# Side-chain replacements in an antibody Fv against a HicA family toxin

The starting design is an antibody Fv modelled against a bacterial addiction module toxin of the HicA family.

Target: MTRLPRVTGKDVLRALKRLDFQVDHIEGSHHYLRRRGGGRLVTVPVHAGETLTPKTLKTILDQAELSVDELREIFRAKKGRTRAEQEQ

Starting design: VH: QVQLVESGGGVVRPGRSLRLSCAASGFTVGNSHMNWVRQAPGKGLEWVAYIEGLIPVIYYRDSVKGRFTISRDDSKNTLYLQMNSLRTEDTAVYYCARYLSHDDDPEDDEDDEDVWGLGTTVTVSS VL: DIVMTQSPLSLSVTPGEPASISCRSSQSVMLRWGDSLLDWYLQKPGHSPQLLIYLATNRASGVPDRFSGSGSGTEYTLKISRVEAEDVGVYYCMQGYEWPFTFGQGTKLEIK

Backbone model:
């Protein structure tokens, strides 16, 4: 059993955008995202500093067709930097 | 020096198979949104297949579904297109391409450049 | 499928003069509150395509500022403020709003 990560709506927005999701529109605190090329909307509530409830996070993952492990991989993955750029 | 180099094209008869390769340098294929786009002789551009970086979500144009398979080998930093059951209408120059990311994070601008290979020619004829 | 229709299909321009290419989509390619998922490419003779404009209005890296894009909904325009000899080639609009991604027919730009 994989425990749900403690993440904010803003954290989830950043993760989804790395998967080429784009903001379709915003209503109040709710950001509605879709993948490039079409697909179902994913609804992400964004409140400053607030961690998403487990129920809300599971709903987001179901809408995005992502597992908890896949979400963790997105958070752990390095941005597309080259090896040379990482050597300072 | 971001670069994509395709190979594996050739002349084959209908029903045969080819595997195209796209070797990347200067960026990581596994973190990028990669495409195959083709252009038949004297014709416009036609999108063929897409693989999303990080989590490999894959899409195909309908005419190649079940016949073509896009994949990548992260250890070789290479994108592939396995083309089975080739038809004469598959004759084209095949380009691999990286599309621009739509990330809001300004630290991601290294991955915001469009990159196309020079293309590899596939000819399917009797 | 979203049909992308370019006009004109061929354009002959005196060097230093402006050029304008339009692209119409069969349905909106604009996100409700976000950007239009509409790109412009140039394919110079004997070369692979190169991105000029993404999200309808943003110039890709290294693209001269004489190129500009505009539009919304179903109507988009690429403008070249002063055409140069190096601008010769075929220009394509492309929508990335829904699968399958589709290109316009192309607009061939020539120098008079």
């Amino acid at each position: 059993m994989t425990r749900l990560p403690r993440v904010t709506g803003k954290d989830v927005l950043r993760a989804l955008k790395r998967l080429d999701f784009q903001v379709d529109h915003i209503e109040g605190s709710h950001h509605y995202l879709r993948r490039r090329g079409g697909g179902r909307l994913v609804t992400v509530p964004v409140h400053a500093g607030e961690t998403l409830t487990p129920k809300t996070l599971k709903t987001i993952l179901d809408q995005a067709e992502l597992s908890v492990d896949e979400l963790r991989e997105i958070f752990r993955a390095k941005k597309g930097r080259t090896r040379a750029e990482q050597e300072q | 020096q971001v670069q994509l180099v395709e190979s594996g094209g050739g002349v084959v008869r209908p029903g045969r198979s080819l595997r195209l390769s796209c070797a990347a340098s200067g960026f990581t294929v596994g973190n990028s949104h990669m495409n195959w786009v083709r252009q038949a002789p004297g014709k416009g551009l036609e999108w063929v297949a897409y693989i999303e970086g990080l989590i490999p979500v894959i899409y195909y144009r309908d005419s190649v579904k079940g016949r073509f398979t896009i994949s990548r080998d992260d250890s070789k930093n290479t994108l592939y297109l396995q083309m089975n059951s080739l038809r004469t209408e598959d004759t084209a120059v095949y380009y691999c391409a990286r599309y621009l990311s739509h990330d809001d994070d300004p630290e991601d601008d290294e991955d915001d450049e469009d990159v196309w290979g020079l293309g590899t020619t596939v000819t399917v004829s009797s | 499928d979203i049909v992308m229709t370019q006009s004109p299909l061929s354009l002959s321009v005196t060097p230093g003069e402006p050029a304008s290419i339009s692209c119409r989509s069969s349905q909106s390619v604009m996100l409700r509150w976000g950007d239009s998922l509409l790109d412009w490419y140039l394919q110079k003779p004997g070369h692979s395509p190169q991105l000029l404009i993404y999200l309808a209005t943003n110039r890709a890296s290294g693209v001269p500022d004489r190129f500009s894009g505009s539009g919304s909904g179903t109507e988009y325009t690429l403008k070249i403020s002063r055409v140069e000899a190096e601008d010769v080639g075929v220009y394509y609009c492309m929508q990335g709003y829904e699968w399958p991604f589709t290109f316009g027919q192309g607009t061939k730009l020539e120098i008079k």

Numbering runs sequentially along each chain. The first two VH binding loops sit against target residues Arg18 to Asp20, Arg35, Glu70 and Ile74, while the acidic CDR-H3 reaches Lys17 and Lys79. VL covers the target's Gln22 to Glu27 and Arg34 to Gly38 segments. All structures and changes in binding described here are computed predictions, not measurements.

## Proline at VH 57

Proline in place of VH Val57 is predicted to be deleterious. The valine only grazes target Arg35, so there is little contact to lose. Proline may instead distort the CDR-H2 backbone, though the variant cannot be placed reliably on the target.

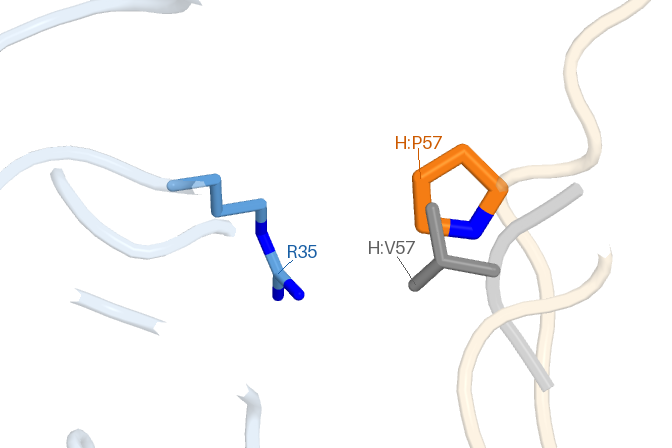
Proline (orange) in place of VH Val57 (gray), laid onto the earlier pose beside target Arg35 (blue). Throughout, dashed lines are the polar contacts of just the one model drawn; the discussion ignores those that don't recur across predictions.

## Threonine at VL 99

With threonine in place of VL Trp99, predicted affinity falls. The tryptophan lies against target Gly37, and their backbones share a hydrogen bond. The variant has no dependable model, but threonine is probably too small to cover the backbone that a glycine leaves exposed.

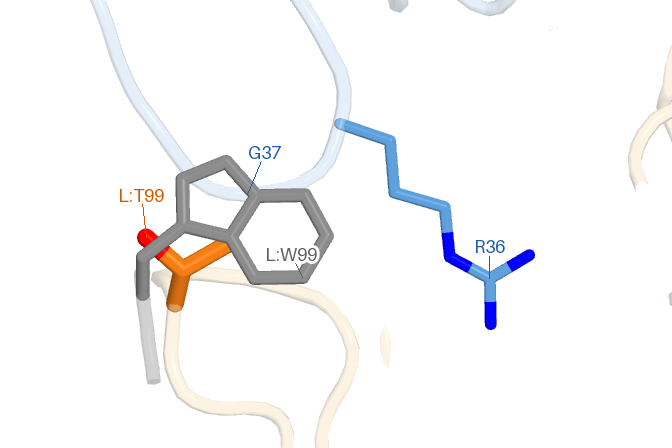
Threonine in place of VL Trp99, with target Arg36 and Gly37.

## Tryptophan at VH 53 and 104

Tryptophans in place of VH Gly53 and VH Asp104 are expected to hurt. Gly53 brushes target Leu19, and Asp104 forms a salt bridge with target Lys17. Crowding or the loss of charge could be responsible, but the variant's binding mode is uncertain.

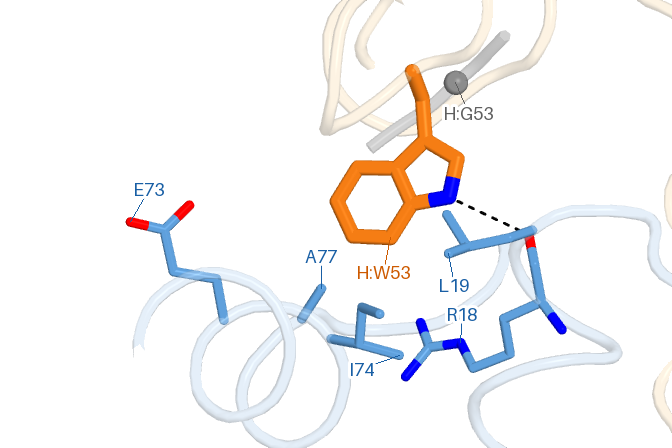
Tryptophan in place of VH Gly53, near target Arg18, Leu19 and Ile74.

## Tyrosine at VL 101

Tyrosine in place of VL Phe101 is predicted to diminish binding. The phenylalanine rests against target Arg36 and Gly37. An added hydroxyl may not fit there, although no trustworthy pose is available to show it.

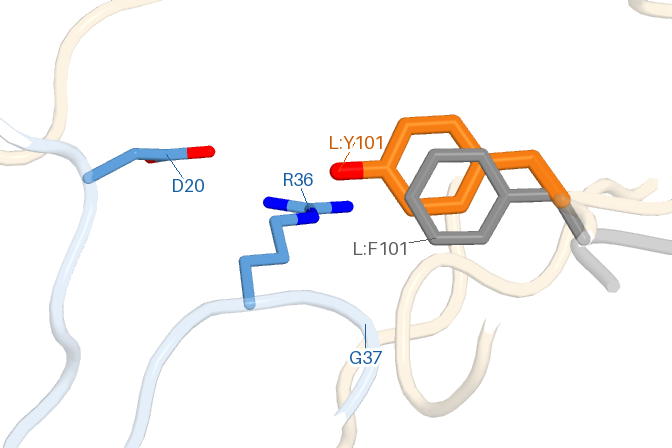
Tyrosine in place of VL Phe101, with target Asp20, Arg36 and Gly37.

## Lysine at VH 57

With lysine in place of VH Val57, predicted affinity rises sharply. Where valine hardly reaches target Arg35, lysine lies along it and forms a salt bridge with target Glu65. A long chain ending in a positive charge plausibly explains the gain.

Elsewhere, VH Ile55 picks up target Glu73 and VL Trp99 hydrogen-bonds to the backbone of target Arg36, while VL Arg32 releases target Asp24. This variant becomes the best design so far.

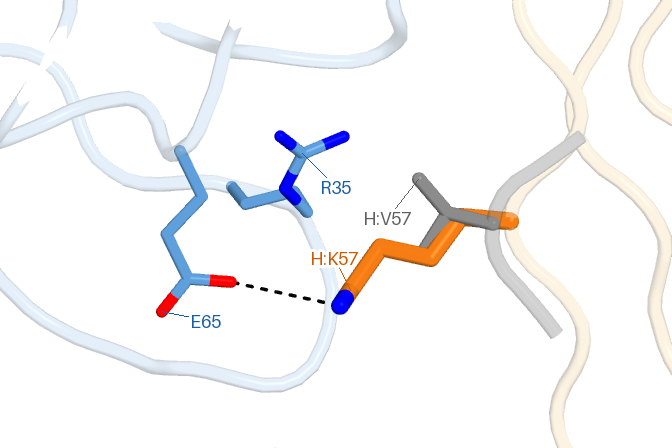
Lysine in place of VH Val57, with target Arg35 and Glu65.

## Tyrosine at VH 33, glutamate at VL 97

Tyrosine in place of VH His33, with glutamate in place of VL Tyr97, is predicted to be strongly deleterious. His33 hydrogen-bonds to the backbone of target Arg18 and nestles against Leu19 and Asp20, while Tyr97 lies against target Arg34. Either close fit may be spoiled, but no reliable complex emerges.

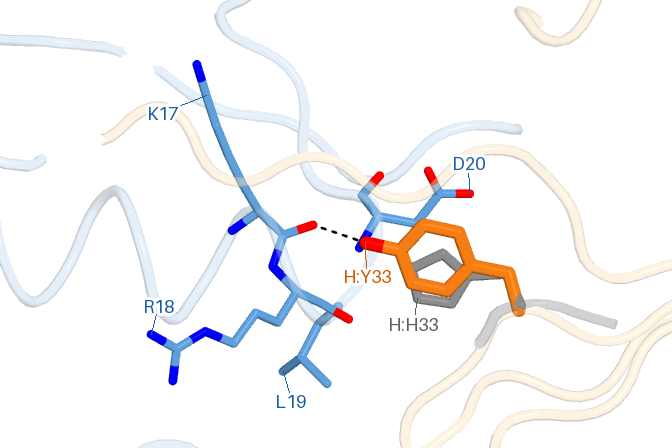
Tyrosine in place of VH His33, with target Lys17 to Asp20.

## Glycine at VH 54

Glycine in place of VH Leu54 is expected to hurt greatly. The leucine presses against target Arg18 and Leu19. The variant's placement is uncertain, but removing the side chain probably costs hydrophobic contact and loosens the loop.

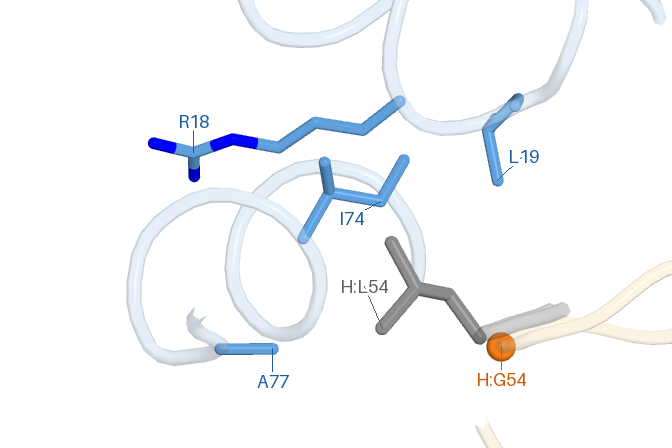
Glycine in place of VH Leu54, with target Arg18, Leu19, Ile74 and Ala77.

## Phenylalanine at VH 102, serine at VL 33

Phenylalanine in place of VH His102, with serine in place of VL Trp33, is predicted to boost binding. His102 has no lasting contact, and phenylalanine only skims target Gln22. Serine gives up tryptophan's packing against target His25 and Ile26, keeps the main-chain bond to Asp24, and adds a side-chain hydrogen bond to that residue's backbone.

VL Leu31 also settles against target Asp24, and VH Glu52 against target Leu19. A small polar residue may suit this strand, but neither replacement is tested alone. Both are carried forward.

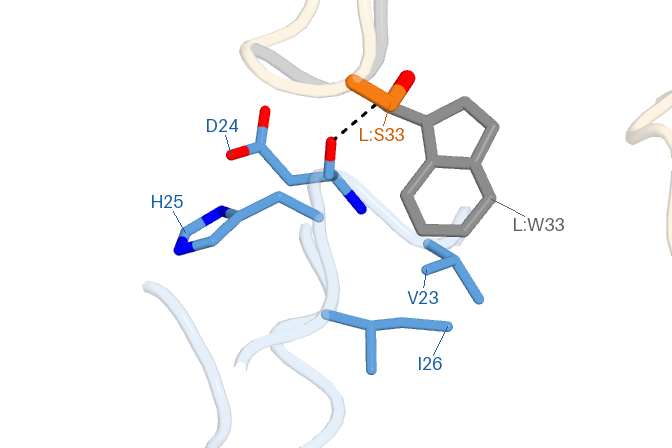
Serine in place of VL Trp33, with target Val23 to Ile26.

## Leucine at VH 52, aspartate at VH 107

Leucine in place of VH Glu52, with aspartate in place of VH Glu107, is predicted to be neutral. Leucine retains contact with target Leu19 but loses the salt bridge to Arg35, while position 107 trades target Lys10 for Arg14. Other VH contacts also lapse, so the contacts do not readily explain the even result. Neither replacement is kept.

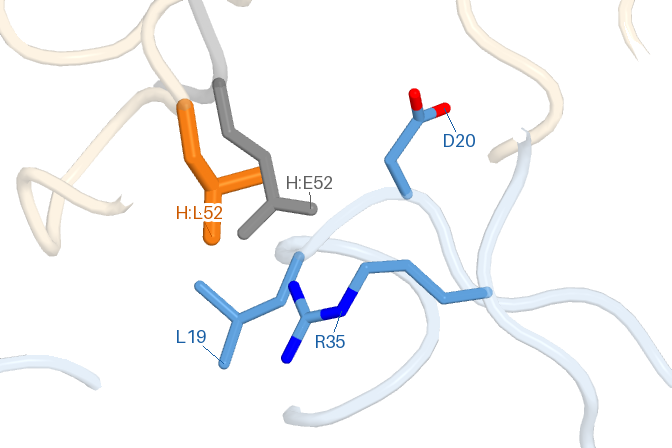
Leucine in place of VH Glu52, with target Leu19, Asp20 and Arg35.

## Aspartate at VH 102, serine at VH 109

Aspartate in place of VH Phe102 and serine in place of VH Asp109 leave predicted affinity about level. Position 102 loses its faint contact with target Gln22, and position 109 goes from brushing target Lys79 to brushing Glu85. This suggests that Phe102 is not essential, though it stays in the best design so far.

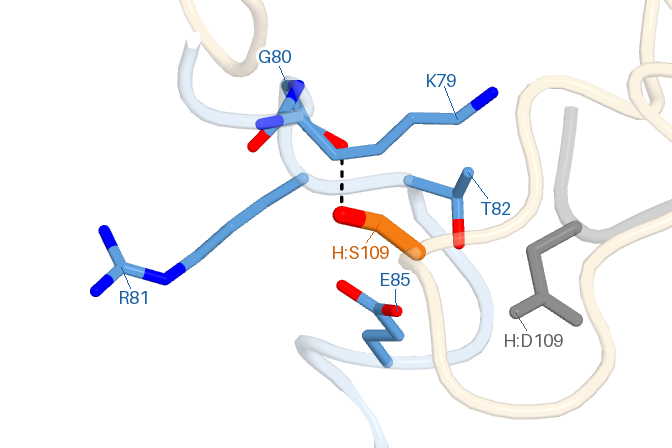
Serine in place of VH Asp109, with the earlier binder laid onto the new pose near target Lys79 and Glu85.

## Glutamate at VH 111, aspartate at VL 31

With glutamate in place of VH Asp111 and aspartate in place of VL Leu31, predicted affinity falls steeply. Position 111 loses only marginal contact with target Lys79 and Gly80. Leu31 fits against target Asp24 and Arg34, whereas aspartate scarcely meets Val23 and Asp24, and VL Tyr97 also loses hold of Arg34. Putting an acid beside target Asp24 is the likelier cause, though it is not isolated.

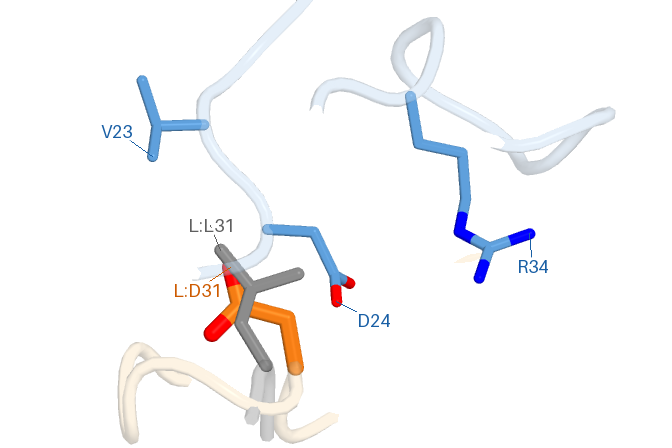
Aspartate in place of VL Leu31, with target Val23, Asp24 and Arg34.

## Proline at VH 57, alanine at VL 97

Proline in place of VH Lys57, with alanine in place of VL Tyr97, is predicted to diminish binding severely. The variant has no convincing pose. Proline cannot form the salt bridge to target Glu65, and alanine has no ring to lay against target Arg34, so either loss could contribute.

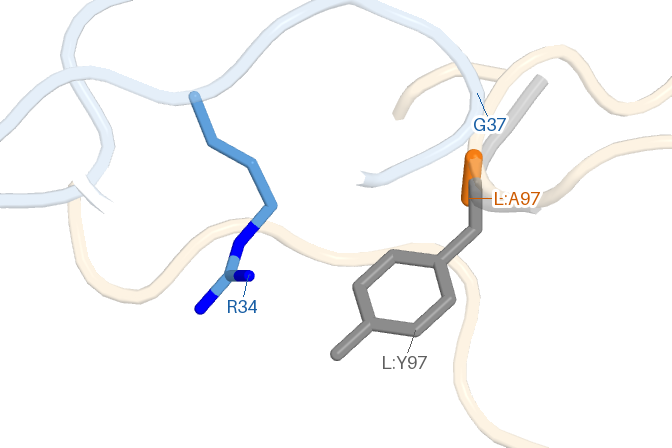
Alanine in place of VL Tyr97, with target Arg34 and Gly37.

## Serine at VH 31, leucine at VH 55

Serine in place of VH Asn31 and leucine in place of VH Ile55 are expected to make little difference. Serine drops the hydrogen bond to the backbone of target Lys78. Leucine keeps target Glu70 and Ile74 but loses Leu19 and Glu73. A new backbone hydrogen bond from VH Leu100 to target Arg36 may compensate. The pair is not retained.

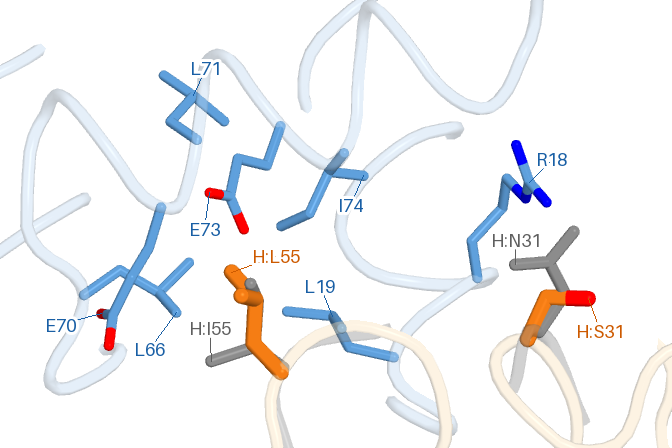
Leucine in place of VH Ile55 and serine in place of VH Asn31, with target Leu19, Glu70, Glu73 and Ile74.

## Asparagine at VH 100

Asparagine in place of VH Leu100 is predicted to be neutral. A glancing contact with target Arg36 becomes a hydrogen bond from the binder's backbone, and VH Glu110 gains a salt bridge with target Arg18. Such polar contacts may only repay the cost of shedding water. Leucine stays.

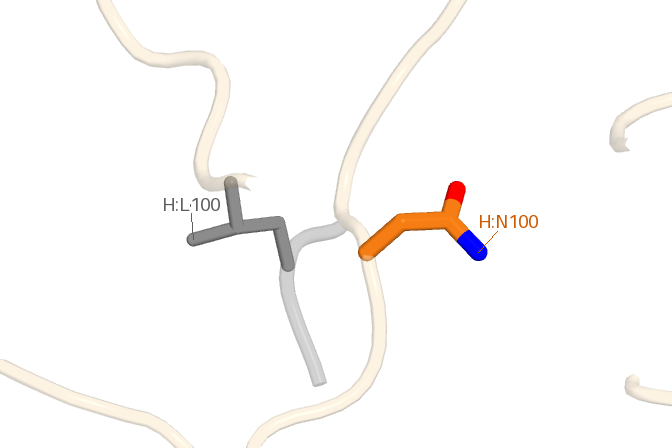
Asparagine in place of VH Leu100, with no target residue close enough to be drawn.

## Threonine at VL 96, aspartate at VL 101

Threonine in place of VL Gly96, with aspartate in place of VL Phe101, is predicted to be beneficial. Threonine leans on target Arg36, which glycine hardly reaches. Aspartate exchanges the ring's packing for a salt bridge with the same arginine, and VH Asn35 adds a hydrogen bond to it.

Given the earlier result with tyrosine, Arg36 may prefer a compact, charged partner to a larger ring, although the credit belongs to the pair. Both enter the best design so far.

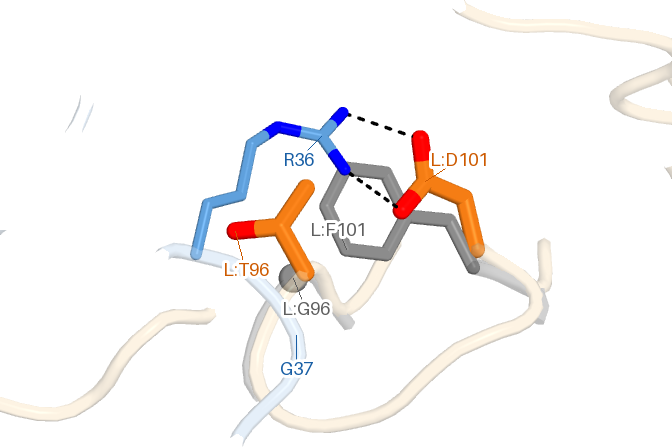
Aspartate in place of VL Phe101 and threonine in place of VL Gly96, with target Arg36 and Gly37.

## Tyrosine at VH 108

Tyrosine in place of VH Asp108 leaves predicted affinity essentially unchanged. Aspartate meets only target Lys79, whereas tyrosine spreads across Lys79 to Thr82. Its loop neighbors gain hydrogen bonds, but VH Asp104 loses its salt bridge with target Lys17. Gains and losses may cancel, and the tyrosine is not kept.

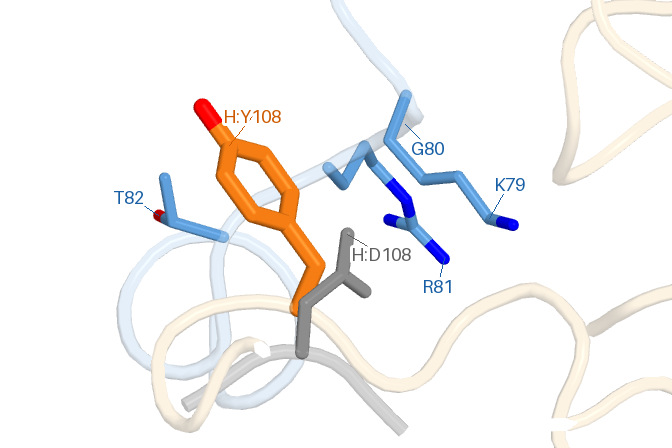
Tyrosine in place of VH Asp108, with target Lys79 to Thr82.

## Aspartate at VH 99, glutamate at VH 108

Aspartate in place of VH Tyr99, with glutamate in place of VH Asp108, is expected to hurt. Position 99 swaps packing against target Arg36 for a salt bridge, but brings its charge close to target Asp20. VH Asn35 loses its bond to Arg36, and position 108 loosens its contact with target Lys79. Repulsion and lost packing may outweigh the new ion pair.

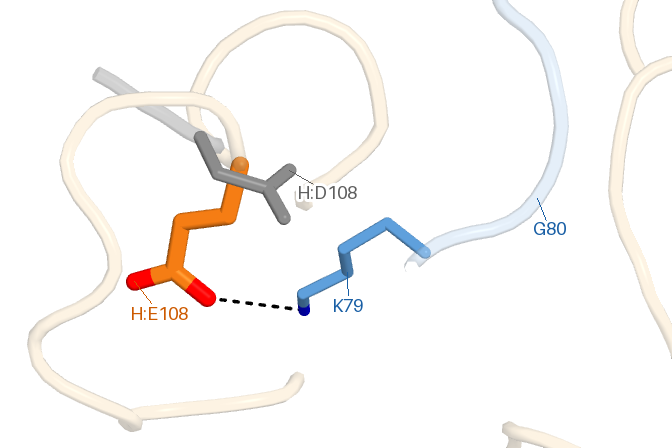
Glutamate in place of VH Asp108, with target Lys79 and Gly80.

## Tyrosine at VH 110, valine at VL 98

Tyrosine in place of VH Glu110, with valine in place of VL Glu98, is predicted to be neutral. The pose shifts, and position 110 moves from target Gly80, Arg81 and Thr82 to Arg83 and Gln86, while VL position 98 remains peripheral. The target's tail seems to accept several comparable arrangements. Neither replacement is adopted.

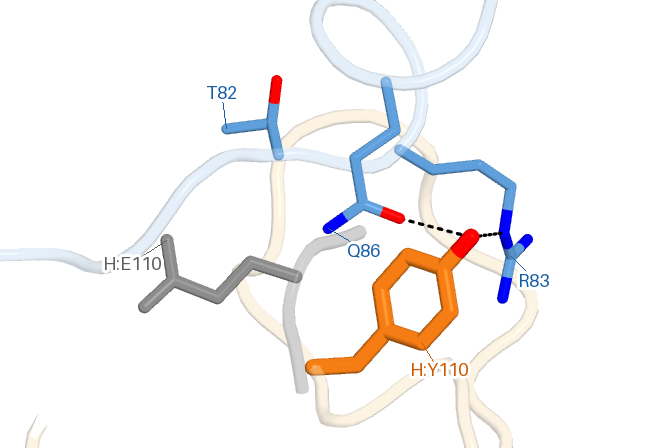
Tyrosine in place of VH Glu110, with the earlier binder laid onto the new pose near target Thr82, Arg83 and Gln86.

## The final design and what the target favors

The best design overall carries VH Lys57 and Phe102 with VL Ser33, Thr96 and Asp101. Its predicted binding is far better than that of the start, and its interface is modelled with confidence.

Final design: VH: QVQLVESGGGVVRPGRSLRLSCAASGFTVGNSHMNWVRQAPGKGLEWVAYIEGLIPKIYYRDSVKGRFTISRDDSKNTLYLQMNSLRTEDTAVYYCARYLSFDDDPEDDEDDEDVWGLGTTVTVSS VL: DIVMTQSPLSLSVTPGEPASISCRSSQSVMLRSGDSLLDWYLQKPGHSPQLLIYLATNRASGVPDRFSGSGSGTEYTLKISRVEAEDVGVYYCMQTYEWPDTFGQGTKLEIK

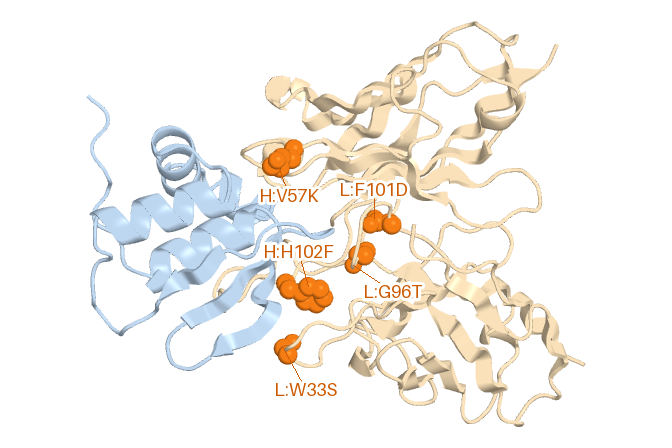
The final complex, with the target pale blue, the binder pale orange and side chains that differ from the start as orange spheres.

The predictions favor a binder that encloses target Arg34 to Gly37. A long, positive side chain at VH 57 lies along Arg35 and reaches target Glu65. VL Thr96 and Asp101 together give Arg36 packing and a countercharge, supported by VH Asn35. Aromatic rings at VH 99, VL 97 and VL 99 complete the enclosure.

On the flanks, the models favor hydrophobic VH Leu54 and hydrogen-bonding VH His33 against target Arg18 and Leu19, and nonpolar VL Leu31 with small, polar VL Ser33 beside target Asp24. Several of these preferences rest on paired replacements, and the clearest evidence concerns VH 54, VH 57 and VL 99.

The predictions argue against proline at VH 57, tyrosine at VL 101 and small side chains at VH 54 or VL 99. More tentatively, they disfavor bulk at VH 33 or 53 and new acids beside target Asp20 or Asp24. Extra contacts with the target's tail bring no clear predicted gain.